The target is the bacterial large ribosomal subunit protein bL21.

Target sequence: MIAVIRTGGKQYKVAEGDKIKVEKLALEAGSTLKLETLFVGDEKSVEVGMPVLEKAAVEAKILSHGRHDKVKGIKHKPKKRYLVRFGHRQPFTELEITKISA

Starting minibinder sequence: GELDREMSLEEARRIFKEEVRRLLKEMPVEEEIREEAEIFAETVEEILERFARKGRKRIPRRLLNKLFLAQKVILEDALETIERRRR

In silico complex, binder last:
């Protein structure tokens, strides 16, 4: 079963057992949370939110908090010469997807 | 019904890609929008692969329509987030 969740203004494709890095959350490591879900599907059925699918339950556990490595070059991100944050290590929260149900 | 009409997985891929391409023409050209479209295209491909693994070579039009609706909802949600940040 696959879901698309939303957090920190971004969407993520996930399956149970996946680990993802999202925008930092103000929750302690070891905490669990329910993620906003836009889509759940598999080979049997598909459910779509409008935009949020309230009947879906995507649960995650906070594994840790950290900072990304410094940004070196870009592949899909614009680079601005006047942005003094070049080399900034963006904070993140690492989540493990523990359950997807619809 | 027309919504129960089935098509091959290859035809479904082609139709989905064409419909997404048309949708993206009506949206601002933003890197984040293109990235979100790619994420959901991977999701659609995985769903179609699961169909194939179950020995199903065809999918009904109604399921393809739901996948396109999901793509539209996801992209519109992403666009609204971008526009809110730029005010």
């Amino acid at each position: 079963m696959i879901a698309v969740i939303r957090t920190g203004g971004k969407q993520y494709k996930v399956a149970e057992g996946d680990k993802i890095k999202v925008e930092k959350l103000a929750l302690e490591a070891g905490s669990t949370l329910k993620l906003e879900t836009l889509f759940v599907g598999d080979e049997k059925s598909v459910e779509v939110g409008m935009p949020v699918l309230e009947k879906a339950a995507v649960e995650a556990k906070i594994l840790s908090h950290g900072r990304h490595d410094k940004v070196k070059g870009i592949k899909h991100k614009p680079k601005k010469r006047y942005l003094v944050r070049f080399g900034h290590r963006q904070p993140f929260t690492e989540l493990e997807i523990t359950k997807i149900s619809a | 019904g027309e919504l129960d009409r089935e098509m091959s997985l290859e035809e479904a891929r082609r139709i989905f890609k064409e419909e997404v391409r048309r949708l993206l023409k009506e949206m601002p050209v933003e890197e984040e929008i293109r990235e979100e479209a790619e994420i959901f295209a991977e999701t659609v491909e995985e769903i179609l692969e699961r169909f194939a693994r179950k020995g199903r070579k065809r999918i009904p039009r109604r399921l393809l329509n739901k996948l396109f609706l999901a793509q539209k909802v996801i992209l519109e949600d992403a666009l609204e987030t971008i526009e809110r940040r730029r005010r």

Every structure and every shift in binding described here is a computed prediction, not a measurement.

## Round 1: p.Ile47Asn

Ile47, in the binder's second helix, rests against the target's Phe39. Changing it to asparagine makes predicted binding far worse, and the starting design stays. The model no longer places the binder with confidence, probably because a polar amide is a poor partner for an aromatic ring that had a hydrocarbon covering it.

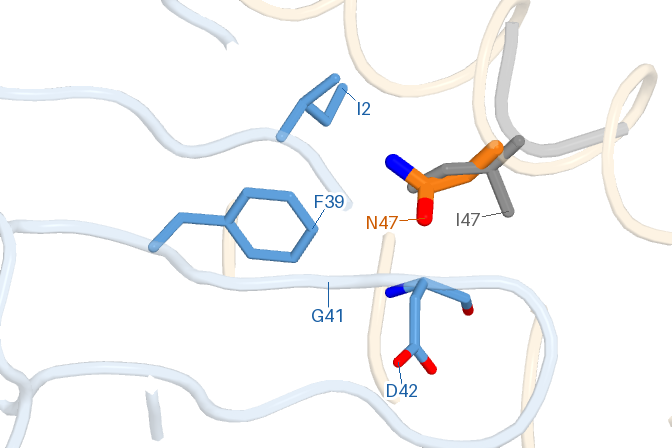
The p.Ile47Asn change, with the old side chain in gray, the new one in orange, and target residues Ile2, Phe39, Gly41 and Asp42 in blue. These views use one predicted model apiece and draw its polar contacts as dashes; some don't hold up in repeat predictions, and the text doesn't count them.

## Round 2: p.Leu67Ser

In the binder's third helix, Leu67 touches the target's Phe39 and Val46. With serine there, computed binding deteriorates relative to the starting design, so leucine stays. No reliable bound arrangement emerges. Serine is presumably too small and polar to fill the space between these hydrophobic residues.

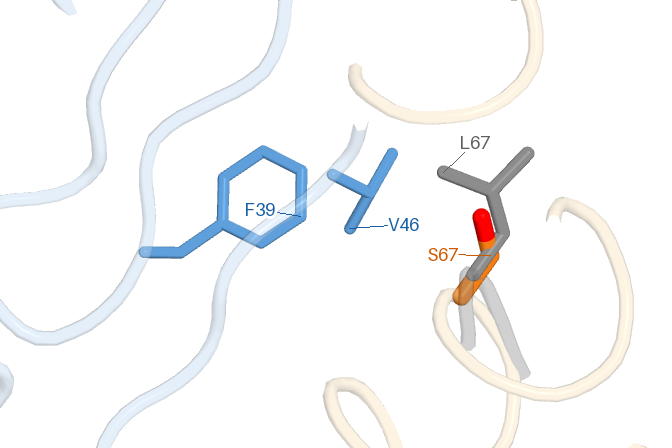
The p.Leu67Ser change beside the target's Phe39 and Val46.

## Round 3: p.Arg85Asn

Arg85 lies near the end of the binder's third helix and has no lasting contact with the target. Given p.Arg85Asn, the model expects essentially unaltered binding, and the change is not kept. Asparagine finds no steady partner either, which likely explains the indifference.

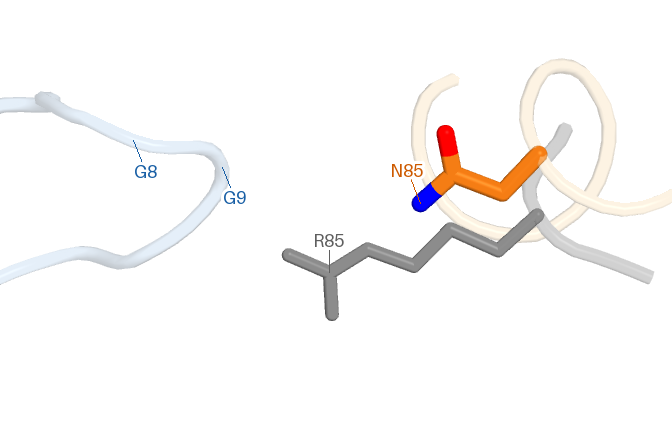
The p.Arg85Asn change, shown with the target's Gly8 and Gly9.

## Round 4: p.Ile39Met

The binder's Ile39, in the second helix, leans on the target's Lys13. Predicted affinity for the methionine variant goes up, making it the best design so far.

Met39 keeps the Lys13 contact and also reaches the target's Val4, while binder Ile47 picks up target Gly41. The longer, unbranched side chain plausibly extends to hydrophobic surface that isoleucine cannot cover.

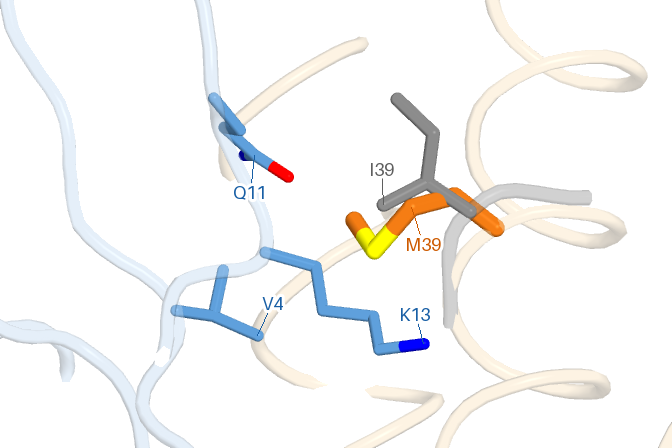
The p.Ile39Met change among the target's Val4, Gln11 and Lys13.

## Round 5: p.Glu36His

A turn earlier in the same helix, binder Glu36 sits against the target's Gln11. It would seem that histidine leaves modelled affinity higher, and it joins Met39 in the best design so far.

His36 touches the same Gln11, and binder Ile47 loses its contact with target Gly41, so the contacts do not explain the gain. One possibility is that removing a negative charge makes this spot easier to shield from water.

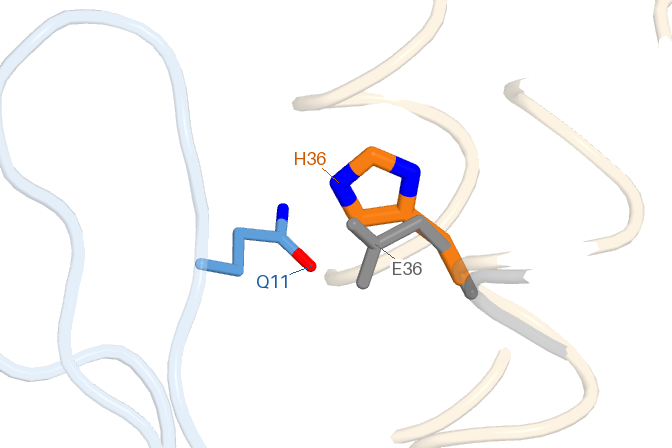
The p.Glu36His change next to the target's Gln11.

## Round 6: p.Lys54Asn

Lys54, late in the binder's second helix, meets Glu43 in a target loop. The asparagine variant is predicted to bind on par with the best design so far and is set aside. Asn54 still meets Glu43, suggesting that the positive charge is dispensable. New contacts elsewhere, including a hydrogen bond from binder Arg56 to the backbone of target Lys44, bring no net benefit.

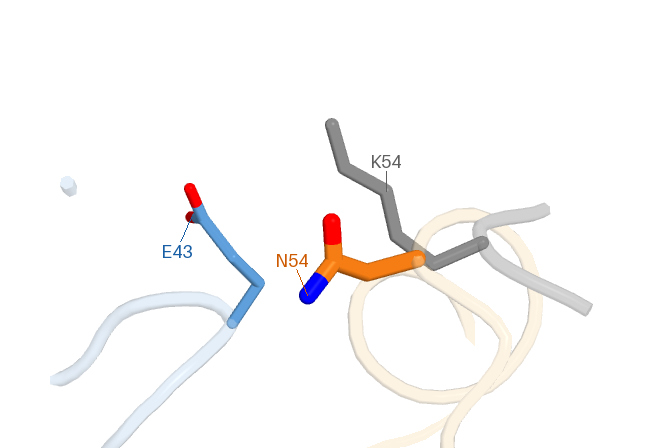
The p.Lys54Asn change next to the target's Glu43.

## Round 7: p.Val73His

Val73, in the binder's third helix, lies against the target's Val48 and Pro51. Histidine here makes no real difference to predicted binding, so valine remains.

His73 keeps Pro51, trades Val48 for the target's Met50 and forms a hydrogen bond to the backbone of target Gly49. That bond may only repay the cost of pulling a polar ring out of water.

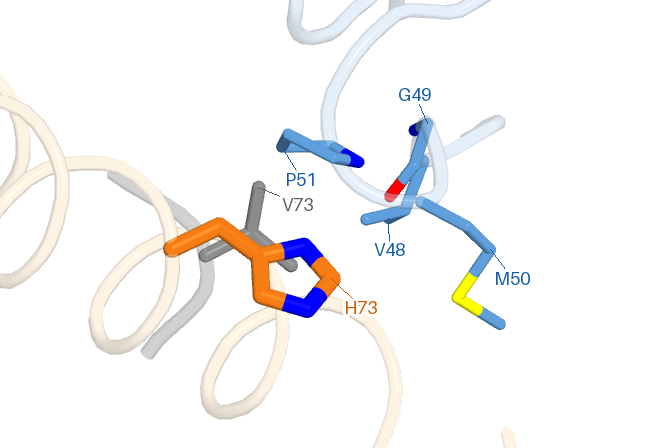
The p.Val73His change with the target's Val48, Gly49, Met50 and Pro51.

## Round 8: p.Leu63Met

Earlier in the third helix, binder Leu63 contacts the target's Val46. With methionine in its place, computed binding improves, and Met63 is carried forward alongside His36 and Met39.

The partner is still Val46. Elsewhere, binder Thr43 gains contact with target Lys13, and binder Lys66 loses a hydrogen bond to the Val46 backbone. Flexible methionine may fit the surface more comfortably, though the contacts offer no clear explanation.

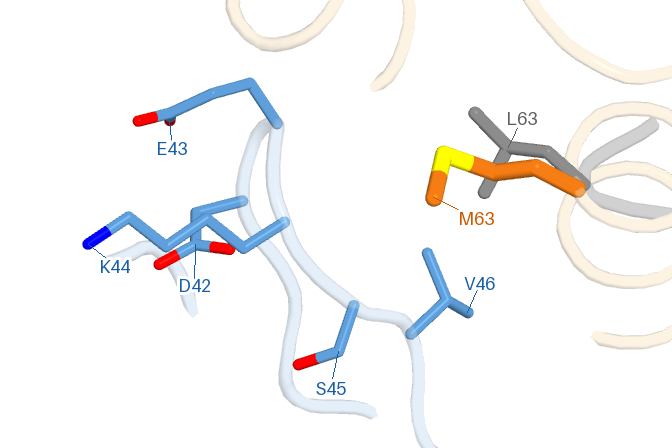
The p.Leu63Met change along the target stretch from Asp42 to Val46.

## Round 9: p.Phe51Met

Phe51, in the binder's second helix, rests on the target's Glu43. Given methionine instead, the model expects much the same binding, and phenylalanine is retained. Met51 also rests on Glu43, with some reshuffling of neighboring contacts, so an aromatic ring appears unnecessary here.

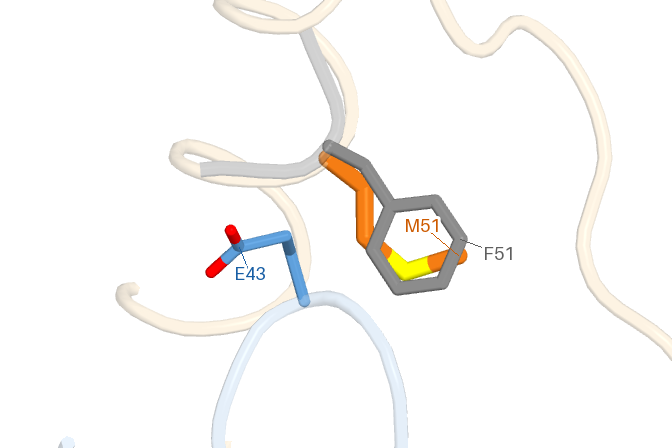
The p.Phe51Met change beside the target's Glu43.

## Round 10: p.Asp77Thr

From the binder's third helix, Asp77 touches the target's Arg6 and Leu38, forming a salt bridge with Arg6 and a hydrogen bond to target Gln11. Predicted affinity for the threonine variant stays about the same, and aspartate is kept.

Thr77 still touches Arg6 and Leu38 but makes neither polar bond. Those bonds may add little overall, as often happens when water competes for the same groups.

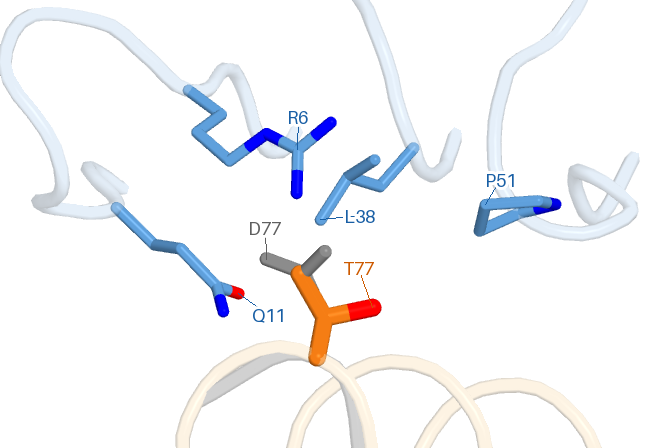
The p.Asp77Thr change with the target's Arg6, Gln11, Leu38 and Pro51.

## Round 11: p.Glu42Asp

The binder's Glu42, in the second helix, only grazes the target's Lys13. Shortening it to aspartate seems to leave modelled affinity where it was, and the change is dropped. The new side chain has no consistent target contact, and there was probably little to lose.

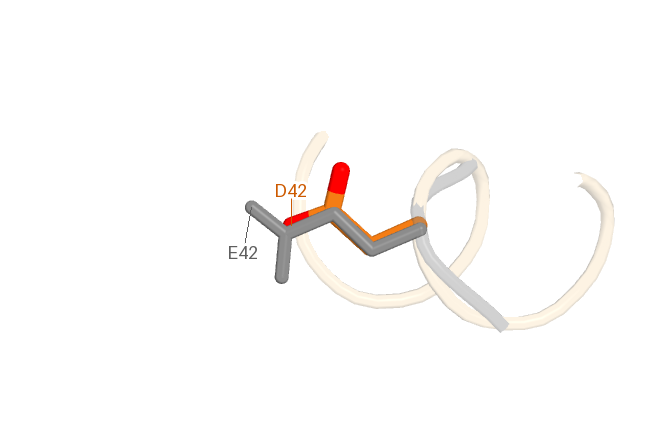
The p.Glu42Asp change, with no target residue close enough to be drawn.

## Round 12: p.Arg50His

Arg50, in the binder's second helix, spans the target's Ile2 and Glu43. The histidine variant is predicted to bind more loosely than the best design so far, so arginine stays. His50 holds on to Glu43 but loses Ile2. Shorter reach is a likely cause, and giving up a positive charge near Glu43 could contribute.

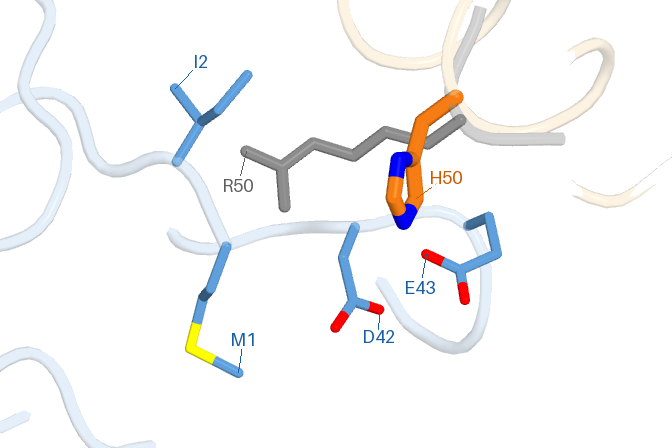
The p.Arg50His change with the target's Met1, Ile2, Asp42 and Glu43.

## Round 13: p.Ala70Ile

Ala70 tucks its methyl group from the binder's third helix against the target's Phe39 and Val48. Isoleucine makes predicted binding far worse and is rejected. The model cannot settle on a convincing complex, which suggests that there is no room for a bulky side chain branching so close to the backbone.

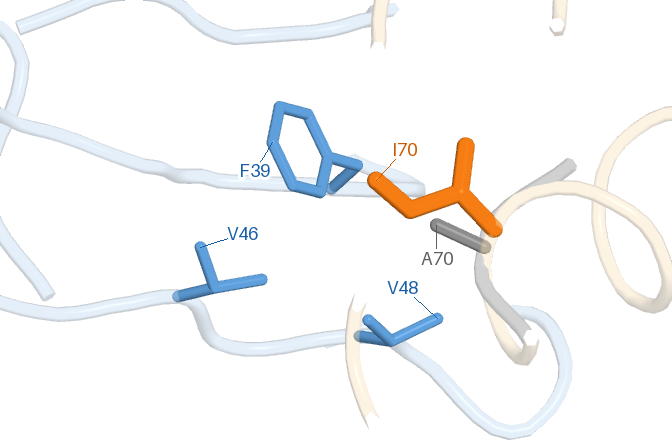
The p.Ala70Ile change among the target's Phe39, Val46 and Val48.

## Round 14: p.Leu69Lys

Next door, binder Leu69 also touches the target's Val48. With lysine there, computed binding is essentially unchanged, and leucine stays. Lys69 only brushes Val48, and binder Thr43 loses contact with target Lys13. This position probably lies at the rim, where a charge can point into water.

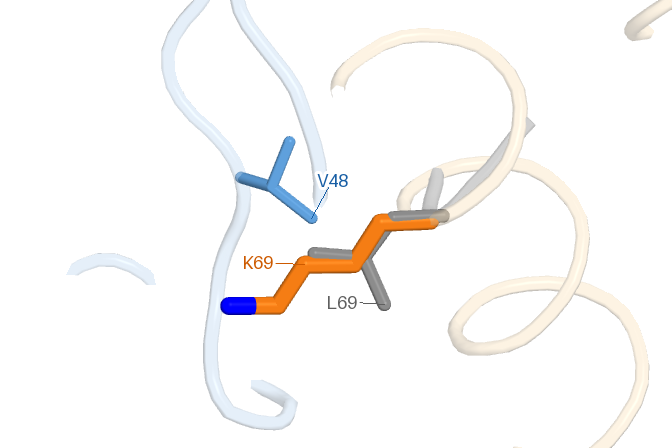
The p.Leu69Lys change next to the target's Val48.

## Round 15: p.Phe40Arg

Phe40, in the binder's second helix, covers the target's Val4 and Phe39. Given arginine, the model expects greatly diminished binding, so phenylalanine stays.

Arg40 keeps Val4 and hydrogen-bonds to target Gln11, but lets go of Phe39. The binder's Arg50, Leu69 and Asp77 lose contacts too. A new hydrogen bond apparently cannot make up for putting a charge where an aromatic ring covered hydrophobic surface.

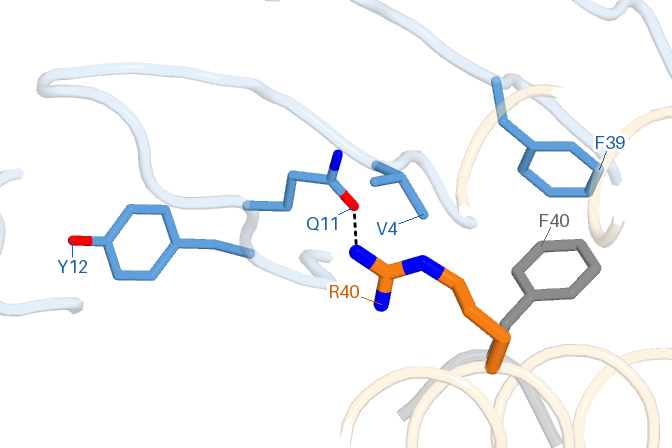
The p.Phe40Arg change with the target's Val4, Gln11, Tyr12 and Phe39.

## Round 16: p.Ala70Leu

This time leucine replaces binder Ala70, against the target's Phe39 and Val48. Predicted affinity goes down, though less than with isoleucine, and alanine remains.

Leu70 keeps both partners, but the binder shifts and its Met39 comes away from the target's Val4 and Lys13. Both larger residues seem to crowd the site, with leucine perhaps easier to accommodate because it branches farther from the backbone.

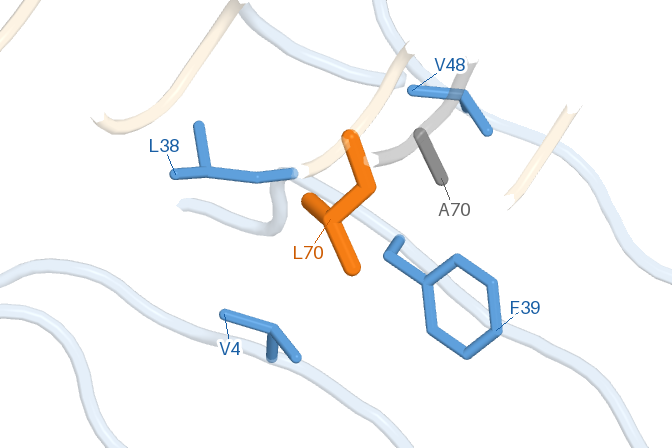
The p.Ala70Leu change with the target's Val4, Leu38, Phe39 and Val48.

## Round 17: p.Met39Leu

Back in the second helix, binder Met39 bridges the target's Val4 and Lys13. Leucine appears to leave modelled affinity lower, so methionine is kept.

Like the original isoleucine, Leu39 touches Lys13 but misses Val4, and a new hydrogen bond from binder His36 to target Gln11 does not compensate. This supports the idea that methionine's advantage is its reach.

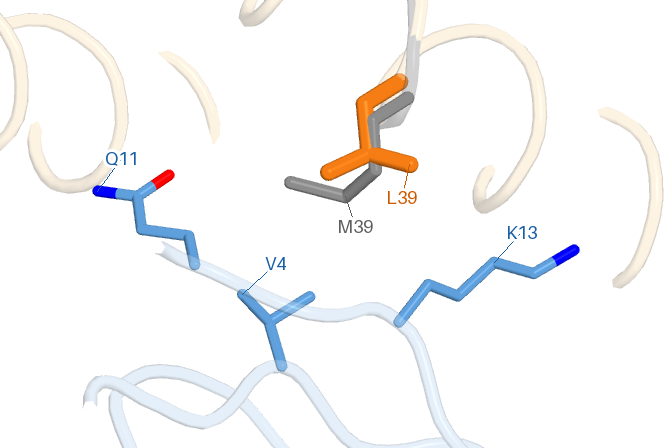
The p.Met39Leu change among the target's Val4, Gln11 and Lys13.

## Round 18: p.His36Gly

Binder His36 lies against the target's Gln11, and glycine removes its side chain altogether. The variant is predicted to bind about as well as the best design so far, which keeps histidine.

Gly36 hardly reaches Gln11. The earlier gain at this position therefore probably owes more to losing glutamate than to anything the histidine ring provides.

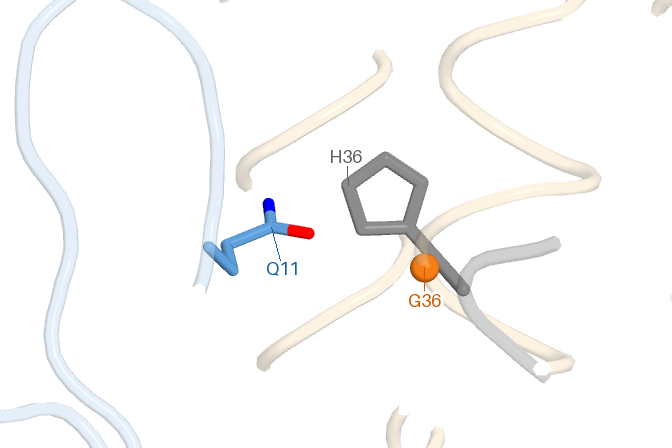
The p.His36Gly change next to the target's Gln11.

## Round 19: p.Lys66Val

Lys66, in the binder's third helix, runs alongside the target's Val46. Valine makes no appreciable difference to predicted binding and is not adopted. Val66 keeps that contact, while binder Asp77 loses target Leu38. Some hydrocarbon next to Val46 may be all this position needs.

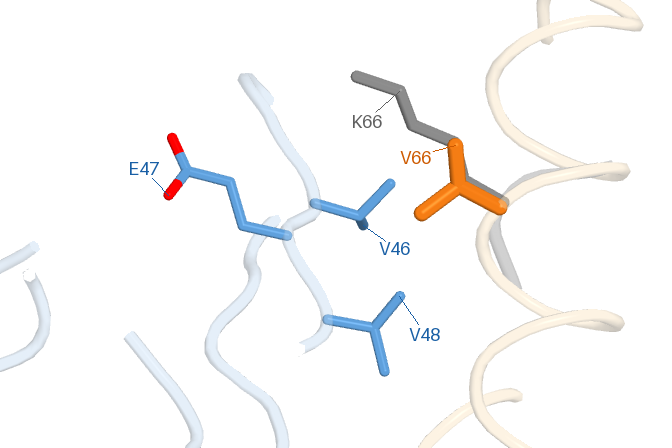
The p.Lys66Val change with the target's Val46, Glu47 and Val48.

## The best design and what bL21 wants

The best design overall is p.Glu36His/p.Ile39Met/p.Leu63Met, whose predicted binding is far better than that of the starting design.

Final sequence: GELDREMSLEEARRIFKEEVRRLLKEMPVEEEIREHAEMFAETVEEILERFARKGRKRIPRRMLNKLFLAQKVILEDALETIERRRR

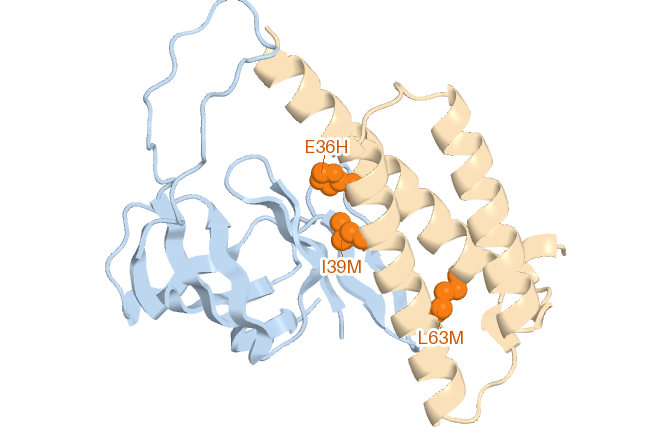
The whole final complex, with the target in pale blue, the binder in pale orange, and the side chains that differ from the start as orange spheres.

The predictions favor two helices that cover the target's hydrophobic strand residues Val4, Phe39, Val46 and Val48. The binder's Phe40, Ile47, Leu67 and Ala70 appear to carry the interface, all meeting target Phe39. The first three do best as sizeable nonpolar side chains, while position 70 does best small.

Around that core, the model prefers methionine at binder position 39, where it reaches target Val4, and at 63, against target Val46. It also favors a long arginine at 50, spanning target Ile2 and Glu43, and an uncharged residue over glutamate at 36. Binder positions 42, 51, 54, 66, 69, 73, 77 and 85 each tolerate the one alternative tried.

The predictions argue against polar or charged side chains facing target Phe39, extra bulk at binder position 70, and shorter reach at binder positions 39 and 50. On this surface, they favor a close hydrophobic fit over additional hydrogen bonds.